Designing an antibody Fv against a bacterial nucleotidyltransferase

A leucine sits among charged side chains on a largely helical face of this bacterial nucleotidyltransferase, with an arginine right beside it and glutamates one turn away. The binder directed at this face is an antibody Fv. All structures and binding effects here are computed, not measured, and may be mistaken.

Target: MAEKALATLKELAFLEDPSPVERDAAIQRFEYTFEAFWKALQAYLREKEGLEGASPKGVIRLAREVGLLRDEEARLALGMVDDRSLTVHTYNEPLARAIFRRLPDYARLMEQVLGRLRR

Starting design: VH: QVQLVQSGGEVKKPGASVKVSCKASGYTFTDYEISWVRQAPGQGLEWMGWIDPDDGYTNYEQKFQGRVTMTTDTSTGTAYMELRSLTSDDTAVYYCARNNTRIYLPDYPFGMDVWGQGTTVTVSS VL: DIQLTQSPDSLAVSLGERATINCKSSQSLYFWGPRGNVLAWYQQKPGQPPKLLIYWASTRASGVPDRFSGSGSGTDFTLTISSLQAEDVAVYYCQQSLSDPYTFGGGTKVDIK

A model of the two together, with the target as the first chain:
């Protein structure tokens, strides 16, 4: 599920000069991809570590504590939590452009981490 | 204007505790970590830990684990660092600094871009 | 923990000449996500807090003169002052924030010869 959502995000996240429609679509795909991603982390922590994270931020902090995320990766993932909370305001064009510029790093991170869950 | 203003210097006896405050202004307090860094006389910089004001989560350097407590009051935009069981080795200037650790854009400073003026703590018998 | 070793511990440079400070990390500071090195340089003048000069190994912070430049990658980093000025007399520190604990180099004192 998360891998399929991530593939749709990757179709748009690396565009150099997206149209407003493409940028809006990429942000929406980020919303769904991040939701699936943190839920995959949550399930992994429950199954493999016996730990229950109740929120995206809590799950990311637990993932760092158990060594699933390196420190720098957890900080980047927390940036995704921040931007996810801001996507309801992306009618604000400067904000939408700022979020879009961060999507390539987010997609790379989510791809790397999802790969770890499969091992 | 972005500013961190720290509480005044203190003289303490061994075994006591000290609590240093750091009042932030000019920016959204919950958007940045606060790191605490100390500097003993004639020595280099030593990172003590950070706190995320958004949720209060902390990470302390191992040598201070158990002796340090970092907190924030988001209603006043103030960070605090309390160091307990002081020894003469804790004599230093203590700095707070806001720290961007999450935003990876070229035009956005990454790191400790604003520092408080420092608080001198002297531990003597 | 990531250890940073600066060299030299001190150096004296004539006005207008080049000053070169090295920082060596015990582990690579490269972060694959944003594809950058998480290394900063700070300047500290007597009685003052540190001031951020360089982040991402080579990006100058706002307001920092062009004579300051950072270079290097992986484990080996350099701060260069291309034409030393009187106000550049300070101690310079490298610092990594790739992983906790954040660590500083031991500092390099720069004086005028």
């Amino acid at each position: 599920m998360a891998e399929k959502a991530l593939a749709t995000l990757k179709e748009l996240a690396f565009l150099e000069d997206p149209s407003p429609v493409e940028r809006d679509a990429a942000i929406q795909r980020f919303e769904y991809t991040f939701e699936a991603f943190w839920k995959a982390l949550q399930a992994y922590l429950r199954e493999k570590e016996g730990l229950e994270g109740a929120s995206p931020k809590g799950v990311i902090r637990l993932a760092r504590e158990v060594g699933l995320l390196r420190d720098e990766e957890a900080r980047l993932a927390l940036g995704m939590v921040d931007d996810r909370s801001l996507t309801v305001h992306t009618y604000n064009e400067p904000l939408a452009r700022a979020i879009f510029r961060r999507l390539p790093d987010y997609a790379r991170l989510m791809e790397q981490v999802l790969g770890r869950l499969r091992r | 204007q972005v500013q961190l203003v720290q509480s005044g210097g203190e003289v303490k006896k061994p075994g006591a505790s000290v609590k240093v405050s750091c009042k932030a202004s000019g920016y959204t307090f919950t958007d940045y970590e606060i790191s605490w860094v100390r500097q003993a006389p004639g020595q280099g910089l030593e990172w003590m830990g950070w706190i995320d004001p958004d949720d209060g989560y902390t990470n302390y350097e191992q040598k201070f684990q158990g002796r340090v407590t970092m907190t924030t009051d988001t209603s006043t935009g103030t960070a605090y660092m309390e160091l307990r069981s002081l020894t003469s080795d804790d004599t230093a200037v203590y700095y707070c600094a806001r720290n961007n650790t999450r935003i990876y854009l070229p035009d956005y400073p990454f790191g400790m871009d604003v520092w408080g003026q420092g608080t001198t703590v002297t531990v003597s018998s | 923990d990531i250890q940073l070793t600066q060299s030299p511990d001190s150096l004296a440079v004539s006005l207008g000449e080049r000053a070169t400070i090295n920082c060596k990390s015990s582990q690579s500071l490269y972060f694959w996500g944003p594809r950058g090195n998480v290394l900063a340089w700070y300047q500290q003048k007597p009685g003052q807090p540190p001031k951020l000069l360089i982040y991402w190994a080579s990006t100058r912070a706002s307001g920092v003169p062009d004579r300051f430049s950072g270079s290097g990658s992986g484990t080996d980093f350099t701060l260069t002052i291309s034409s030393l000025q009187a106000e550049d007399v300070a101690v310079y520190y490298c610092q990594q924030s790739l992983s906790d604990p954040y660590t500083f180099g031991g500092g390099t004192k720069v004086d005028i010869k």

Numbering runs sequentially along each chain, not by an antibody scheme. Binder residues are marked VH or VL, and unmarked residues belong to the target.

At the start, VH Asp52, Asp54 and Asp55 in CDR-H2 face the basic pair Lys57 and Arg61. CDR-H3 and CDR-L1 meet at the leucine, Leu76, while CDR-L3 lies along Asp71, Glu72 and Arg75. Each trial makes its swaps in the working design, the best so far, and is compared with it.

Trial 1. What does VH Thr101→Asn / Pro109→Thr do in CDR-H3? Result: the pair is favored by the calculation. VH Thr101 rests against Arg75, whereas Asn only grazes it, and neither side chain at VH 109 has a lasting target contact. The larger changes lie nearby. VH Ile103 settles on Leu76, VH Tyr104 moves from Leu76 to Asp82, and VH Phe110 meets Arg75. VL Phe31 leaves Leu76, and VL Asp100 loses its salt bridge to Arg75. Removing a proline may let the loop reseat itself, but this trial cannot divide the credit. Both swaps enter the working design.

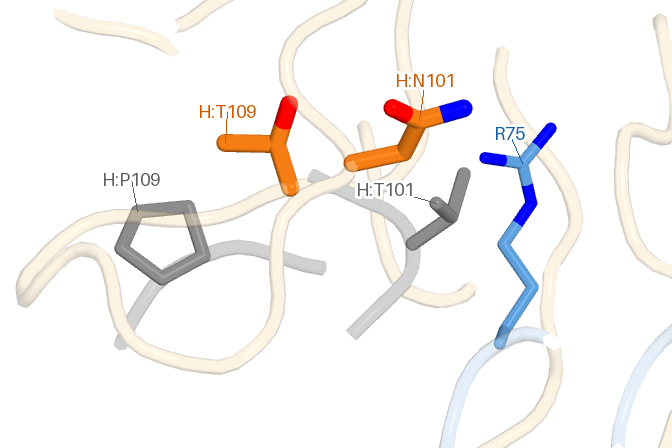
VH Thr101→Asn / Pro109→Thr near Arg75, with old side chains in gray, new ones in orange and target residues in blue. The close-ups each come from a single predicted structure, whose polar contacts are dashed; the text counts only contacts that most of the models share.

Trial 2. How does VL Pro34→Phe in CDR-L1 fare? Result: it is predicted to strengthen binding. The proline makes no persistent contact, while the phenyl ring lies against Glu72, Arg75 and Leu76. Such a ring can cover both a leucine and the hydrocarbon stems of charged residues. VL Phe31 also regains Glu73 and Leu76, VH Tyr104 reaches Leu86, and VL Arg35 no longer sits close to the like-charged Arg108. The gain could come from the ring or from a reshaped loop. The swap is carried forward.

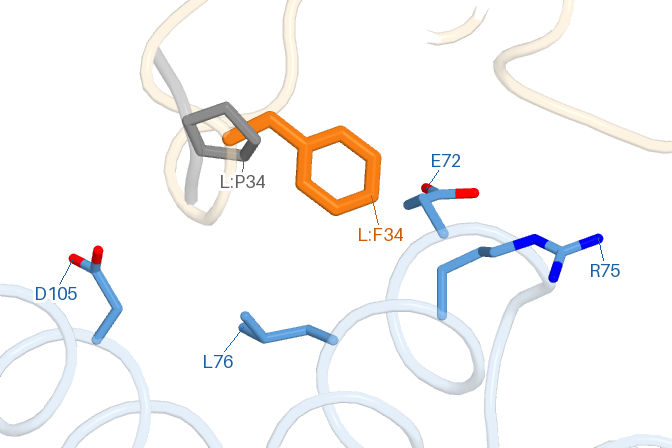
VL Pro34→Phe with Glu72, Arg75, Leu76 and Asp105.

Trial 3. What follows from VL Tyr102→Phe in CDR-L3? Result: the prediction is essentially unchanged. Without its hydroxyl, the ring loses a hydrogen bond to Arg75 and only brushes that residue. The bond seems dispensable, perhaps because Arg75 also has a salt bridge with VH Glu33. The working design keeps tyrosine.

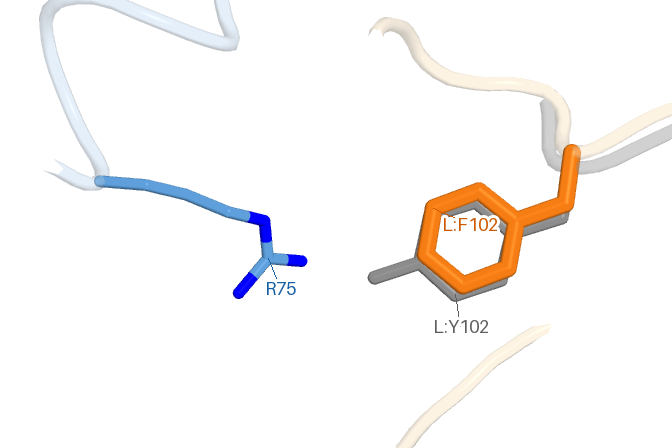
VL Tyr102→Phe beside Arg75.

Trial 4. What happens with VH Arg102→Gln in CDR-H3 / VL Gly33→Val in CDR-L1? Result: the pair underperforms badly in silico. VH Arg102 lies near Lys57 and Arg75, so glutamine, which just reaches Asp82, should ease charge repulsion. Valine presses on Leu76 and Asp105, which glycine scarcely meets. However, VL Phe31 and VL Trp32 both lose Leu76, and VL Trp32 also leaves Leu109. A branched side chain may crowd those rings away from the surface, though the arginine swap could share the blame. Neither swap is kept.

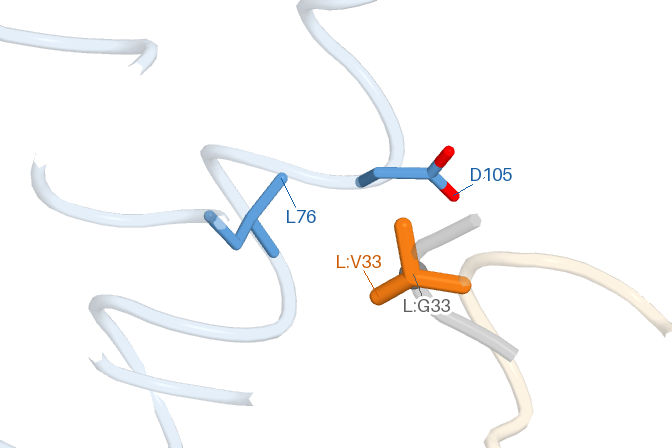
VL Gly33→Val with Leu76 and Asp105.

Trial 5. Where does VH Thr109→Phe / VL Trp32→Tyr leave the design? Result: it comes out about level in the prediction. VH 109 still has no stable contact. VL Trp32 spans Leu76, Asp105, Arg108 and Leu109. Tyrosine stays against Asp105 and Arg108 and hydrogen-bonds to Gln112 and the Leu109 backbone, but both it and VL Phe34 lose Leu76. The polar bonds plausibly offset the lost nonpolar contact. The working design is unchanged.

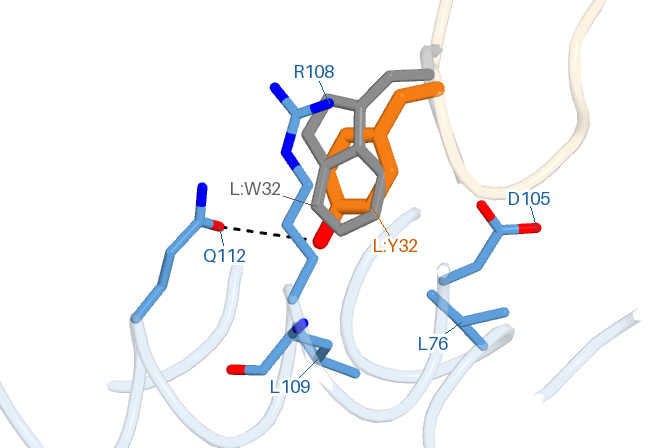
VL Trp32→Tyr among Leu76, Asp105, Arg108, Leu109 and Gln112.

Trial 6. What is the effect of VL Phe34→Leu? Result: the calculation has no clear preference. Leucine keeps no lasting hold on Glu72, Arg75 or Leu76, all of which the ring touches, so the contacts do not explain the tie. It suggests that the gain in trial 2 owes more to replacing proline than to the ring itself. Phenylalanine stays.

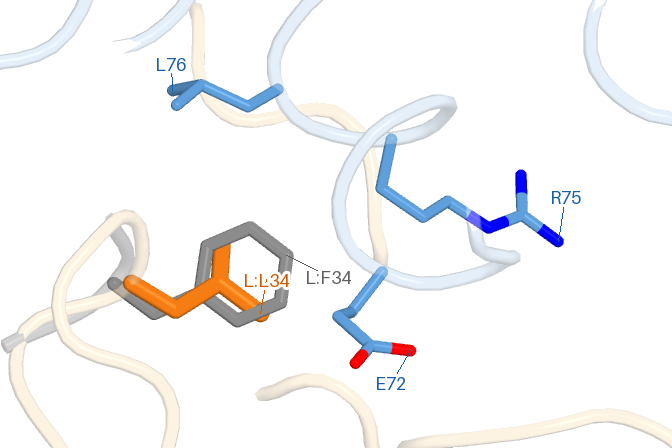
VL Phe34→Leu near Glu72, Arg75 and Leu76.

Trial 7. How does the design respond to VL Phe31→His in CDR-L1 / VL Leu98→Phe in CDR-L3? Result: the pair is expected to hurt. VL Phe31 covers Glu72, Glu73 and Leu76, while the smaller, more polar histidine keeps only Glu72, adding a hydrogen bond to its backbone. VL 98 touches Glu72 with either side chain. VH Ile103 loses Leu76, VL Phe34 loses Glu72, VL Ser99 trades its hydrogen bond to Asp71 for simple contact, and VL Arg35 approaches Arg108. Uncovering Leu76 is a likely cost, although the swaps are not tested apart. Both are dropped.

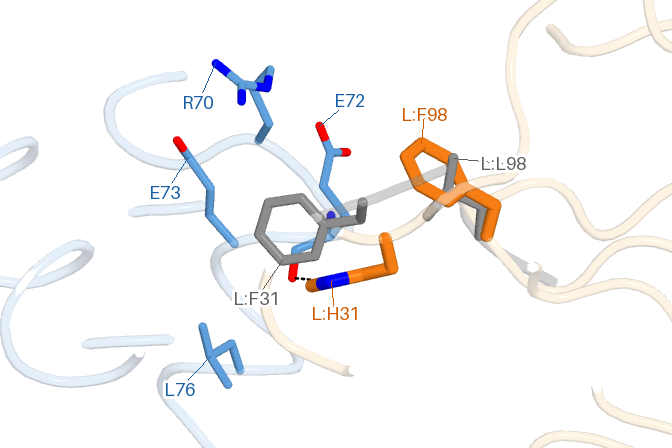
VL Phe31→His / Leu98→Phe with Arg70, Glu72, Glu73 and Leu76.

Trial 8. What comes of VH Ile103→Leu in CDR-H3 / VL Phe31→Ile? Result: this design falls far behind in the prediction. VH 103 shifts from Leu76 to Gly79, and isoleucine at VL 31 retains Glu72 but not Glu73 or Leu76. VH Phe110 comes off Arg75, VL Phe34 comes off Glu72, and VL Arg35 nears Arg108. Both new side chains are hydrophobic, so shape and reach seem to matter here, though either swap could be responsible. The working design takes neither.

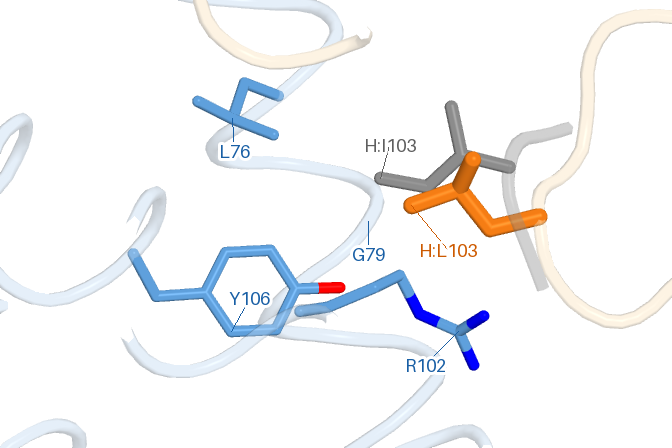
VH Ile103→Leu with Leu76, Gly79, Arg102 and Tyr106.

Trial 9. What does VH Tyr57→Phe change in CDR-H2? Result: predicted binding stays about the same. Tyrosine lies against Arg61 and Glu65 and hydrogen-bonds to Arg64 and Glu65. Phenylalanine retains only Arg61. Hydrogen bonds to exposed charged groups compete with water, which may be why these add so little. Tyrosine remains.

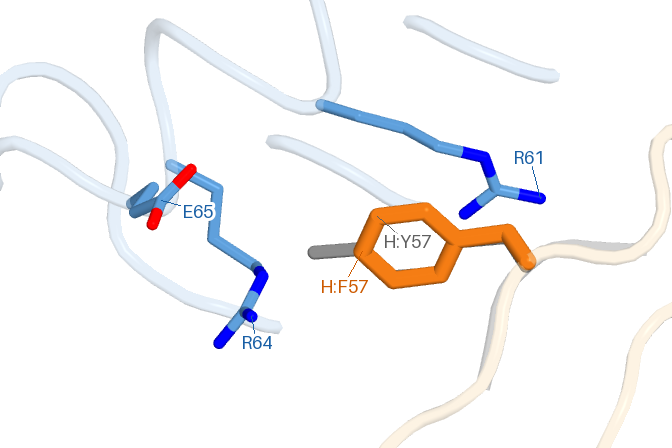
VH Tyr57→Phe with Arg61, Arg64 and Glu65.

Trial 10. How does VH Tyr57→Gln / VL Phe34→Trp compare? Result: the calculation disfavors it. Glutamine keeps Arg61 but gives up Arg64 and Glu65, much as phenylalanine does without penalty. Tryptophan touches Arg75 but not Glu72 or Leu76, and VH Ile103 loses Leu76 too. The bulkier indole may disturb the packing between loops, or VH 57 may need a ring against the arginine. Both swaps are set aside.

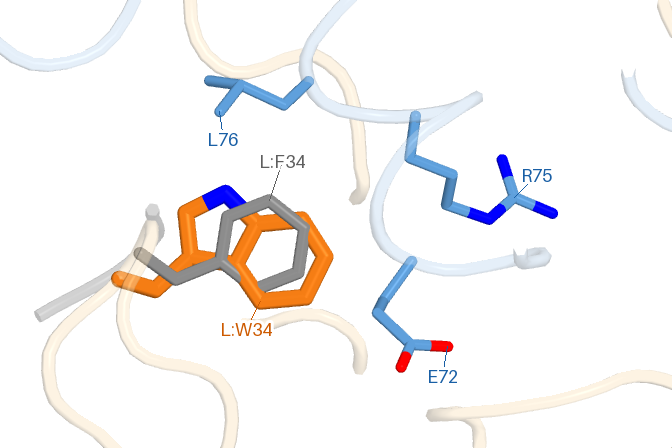
VL Phe34→Trp with Glu72, Arg75 and Leu76.

Trial 11. What about VH Phe110→Asp in CDR-H3 / VL Trp32→Ile? Result: the pair is predicted to weaken binding greatly. Aspartate replaces the ring's contact on Arg75 with a salt bridge, and the VL Ser97 backbone gains a hydrogen bond there. But VH Glu33 and VL Tyr102 lose their bonds to Arg75, so the arginine mostly exchanges partners. Isoleucine merely skims Asp105, abandoning the tryptophan's hold on Leu76, Arg108 and Leu109. VH Ile103 also leaves Leu76, and VL Arg35 nears Arg108. Losing either broad ring could account for the drop. Neither swap is adopted.

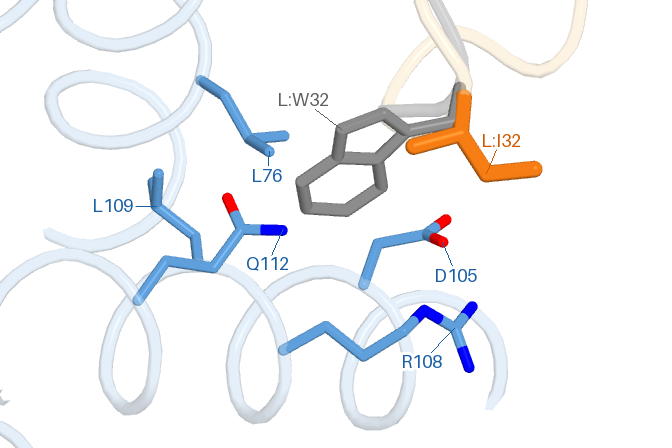
VL Trp32→Ile with Leu76, Asp105, Arg108, Leu109 and Gln112.

Trial 12. How does VH Tyr57→Asn / VL Phe34→Trp turn out? Result: it underperforms in silico. Asparagine holds only Arg61, losing Arg64 and Glu65. Tryptophan now reaches Leu76 as well as Arg75, but it misses Glu72, and VH Ile103 again loses Leu76. That repeated loss casts suspicion on the tryptophan, yet both trials that carry it also remove the VH 57 ring, so the cause remains open. The working design stands.

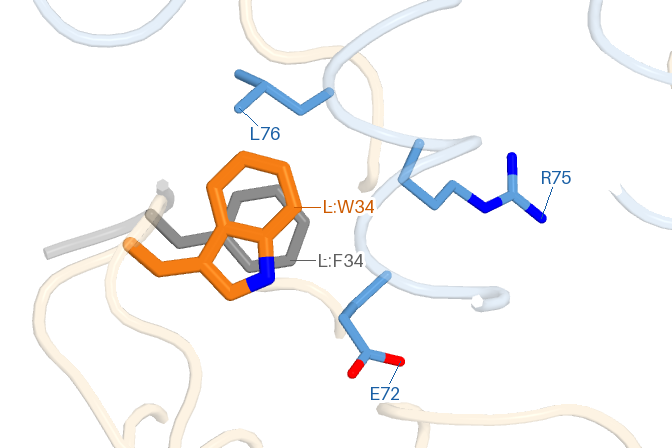
VL Phe34→Trp beside Glu72, Arg75 and Leu76.

Trial 13. What happens when VH Asn101→Thr restores the starting residue? Result: the swap is expected to make little difference. Threonine rests on Arg75 and hydrogen-bonds to it, where asparagine hardly makes contact. Since either serves, the gain in trial 1 probably comes from replacing VH Pro109, although this comparison is made with VL Phe34 present. Asparagine is retained.

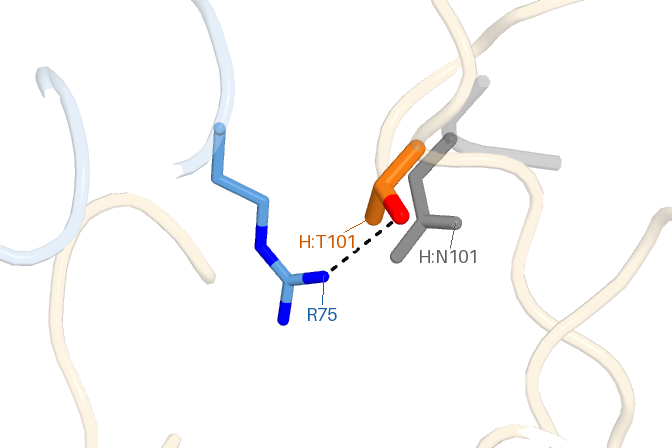
VH Asn101→Thr next to Arg75.

Trial 14. What does VL Phe31→Asn do? Result: it is strongly disfavored by the calculation. The small amide keeps Glu72 but loses Glu73 and Leu76. VL Trp32 slips off Leu76 and Asp105 toward Gln112, VL Phe34 loses Glu72, and VL Arg35 draws near Arg108. This lone swap suggests that the phenyl ring both covers the target and positions the rest of CDR-L1, which also fits the histidine and isoleucine results. It is not kept.

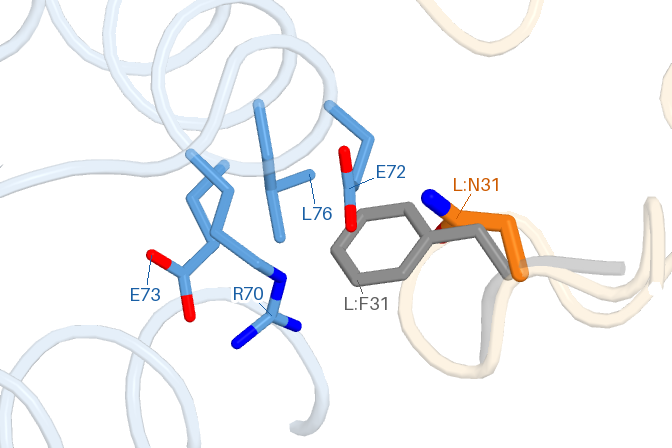
VL Phe31→Asn with Arg70, Glu72, Glu73 and Leu76.

The best design is the one reached in trial 2, carrying VH Thr101→Asn / VH Pro109→Thr / VL Pro34→Phe. It comes out far ahead of the start in the prediction, and its interface is modelled with confidence.

Final design: VH: QVQLVQSGGEVKKPGASVKVSCKASGYTFTDYEISWVRQAPGQGLEWMGWIDPDDGYTNYEQKFQGRVTMTTDTSTGTAYMELRSLTSDDTAVYYCARNNNRIYLPDYTFGMDVWGQGTTVTVSS VL: DIQLTQSPDSLAVSLGERATINCKSSQSLYFWGFRGNVLAWYQQKPGQPPKLLIYWASTRASGVPDRFSGSGSGTDFTLTISSLQAEDVAVYYCQQSLSDPYTFGGGTKVDIK

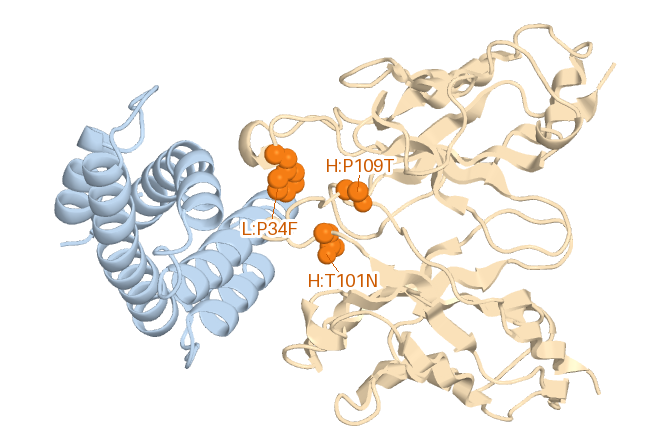
The final complex, with the target in pale blue, the binder in pale orange and side chains that differ from the start as orange spheres.

What does this target want from a binder? The predictions favor nonpolar cover around Leu76. The clearest preference is for phenylalanine at VL 31. With less certainty, because they are changed only in pairs, the predictions favor isoleucine at VH 103, a large aromatic at VL 32 reaching toward Arg108 and Leu109, glycine at VL 33 and phenylalanine at VH 110 against Arg75. VH 109 and VL 34 appear to do better without proline, and VL 34 accepts phenylalanine or leucine.

Around that center, the model pairs the CDR-H2 aspartates with Lys57 and Arg61, VH Glu33 with Arg75, and VL Arg35 with Asp105, though no trial swaps these residues. VH 57 and VL 102 accept tyrosine or phenylalanine, and VH 101 accepts threonine or asparagine.

The predictions advise against smaller or polar replacements at VL 31. They also urge caution with tryptophan at VL 34, amides at VH 57, replacing VH Arg102, and trading a ring for a salt bridge. Every design that falls behind loses some contact with Leu76, and the extra polar bonds in those designs do not make up the predicted deficit.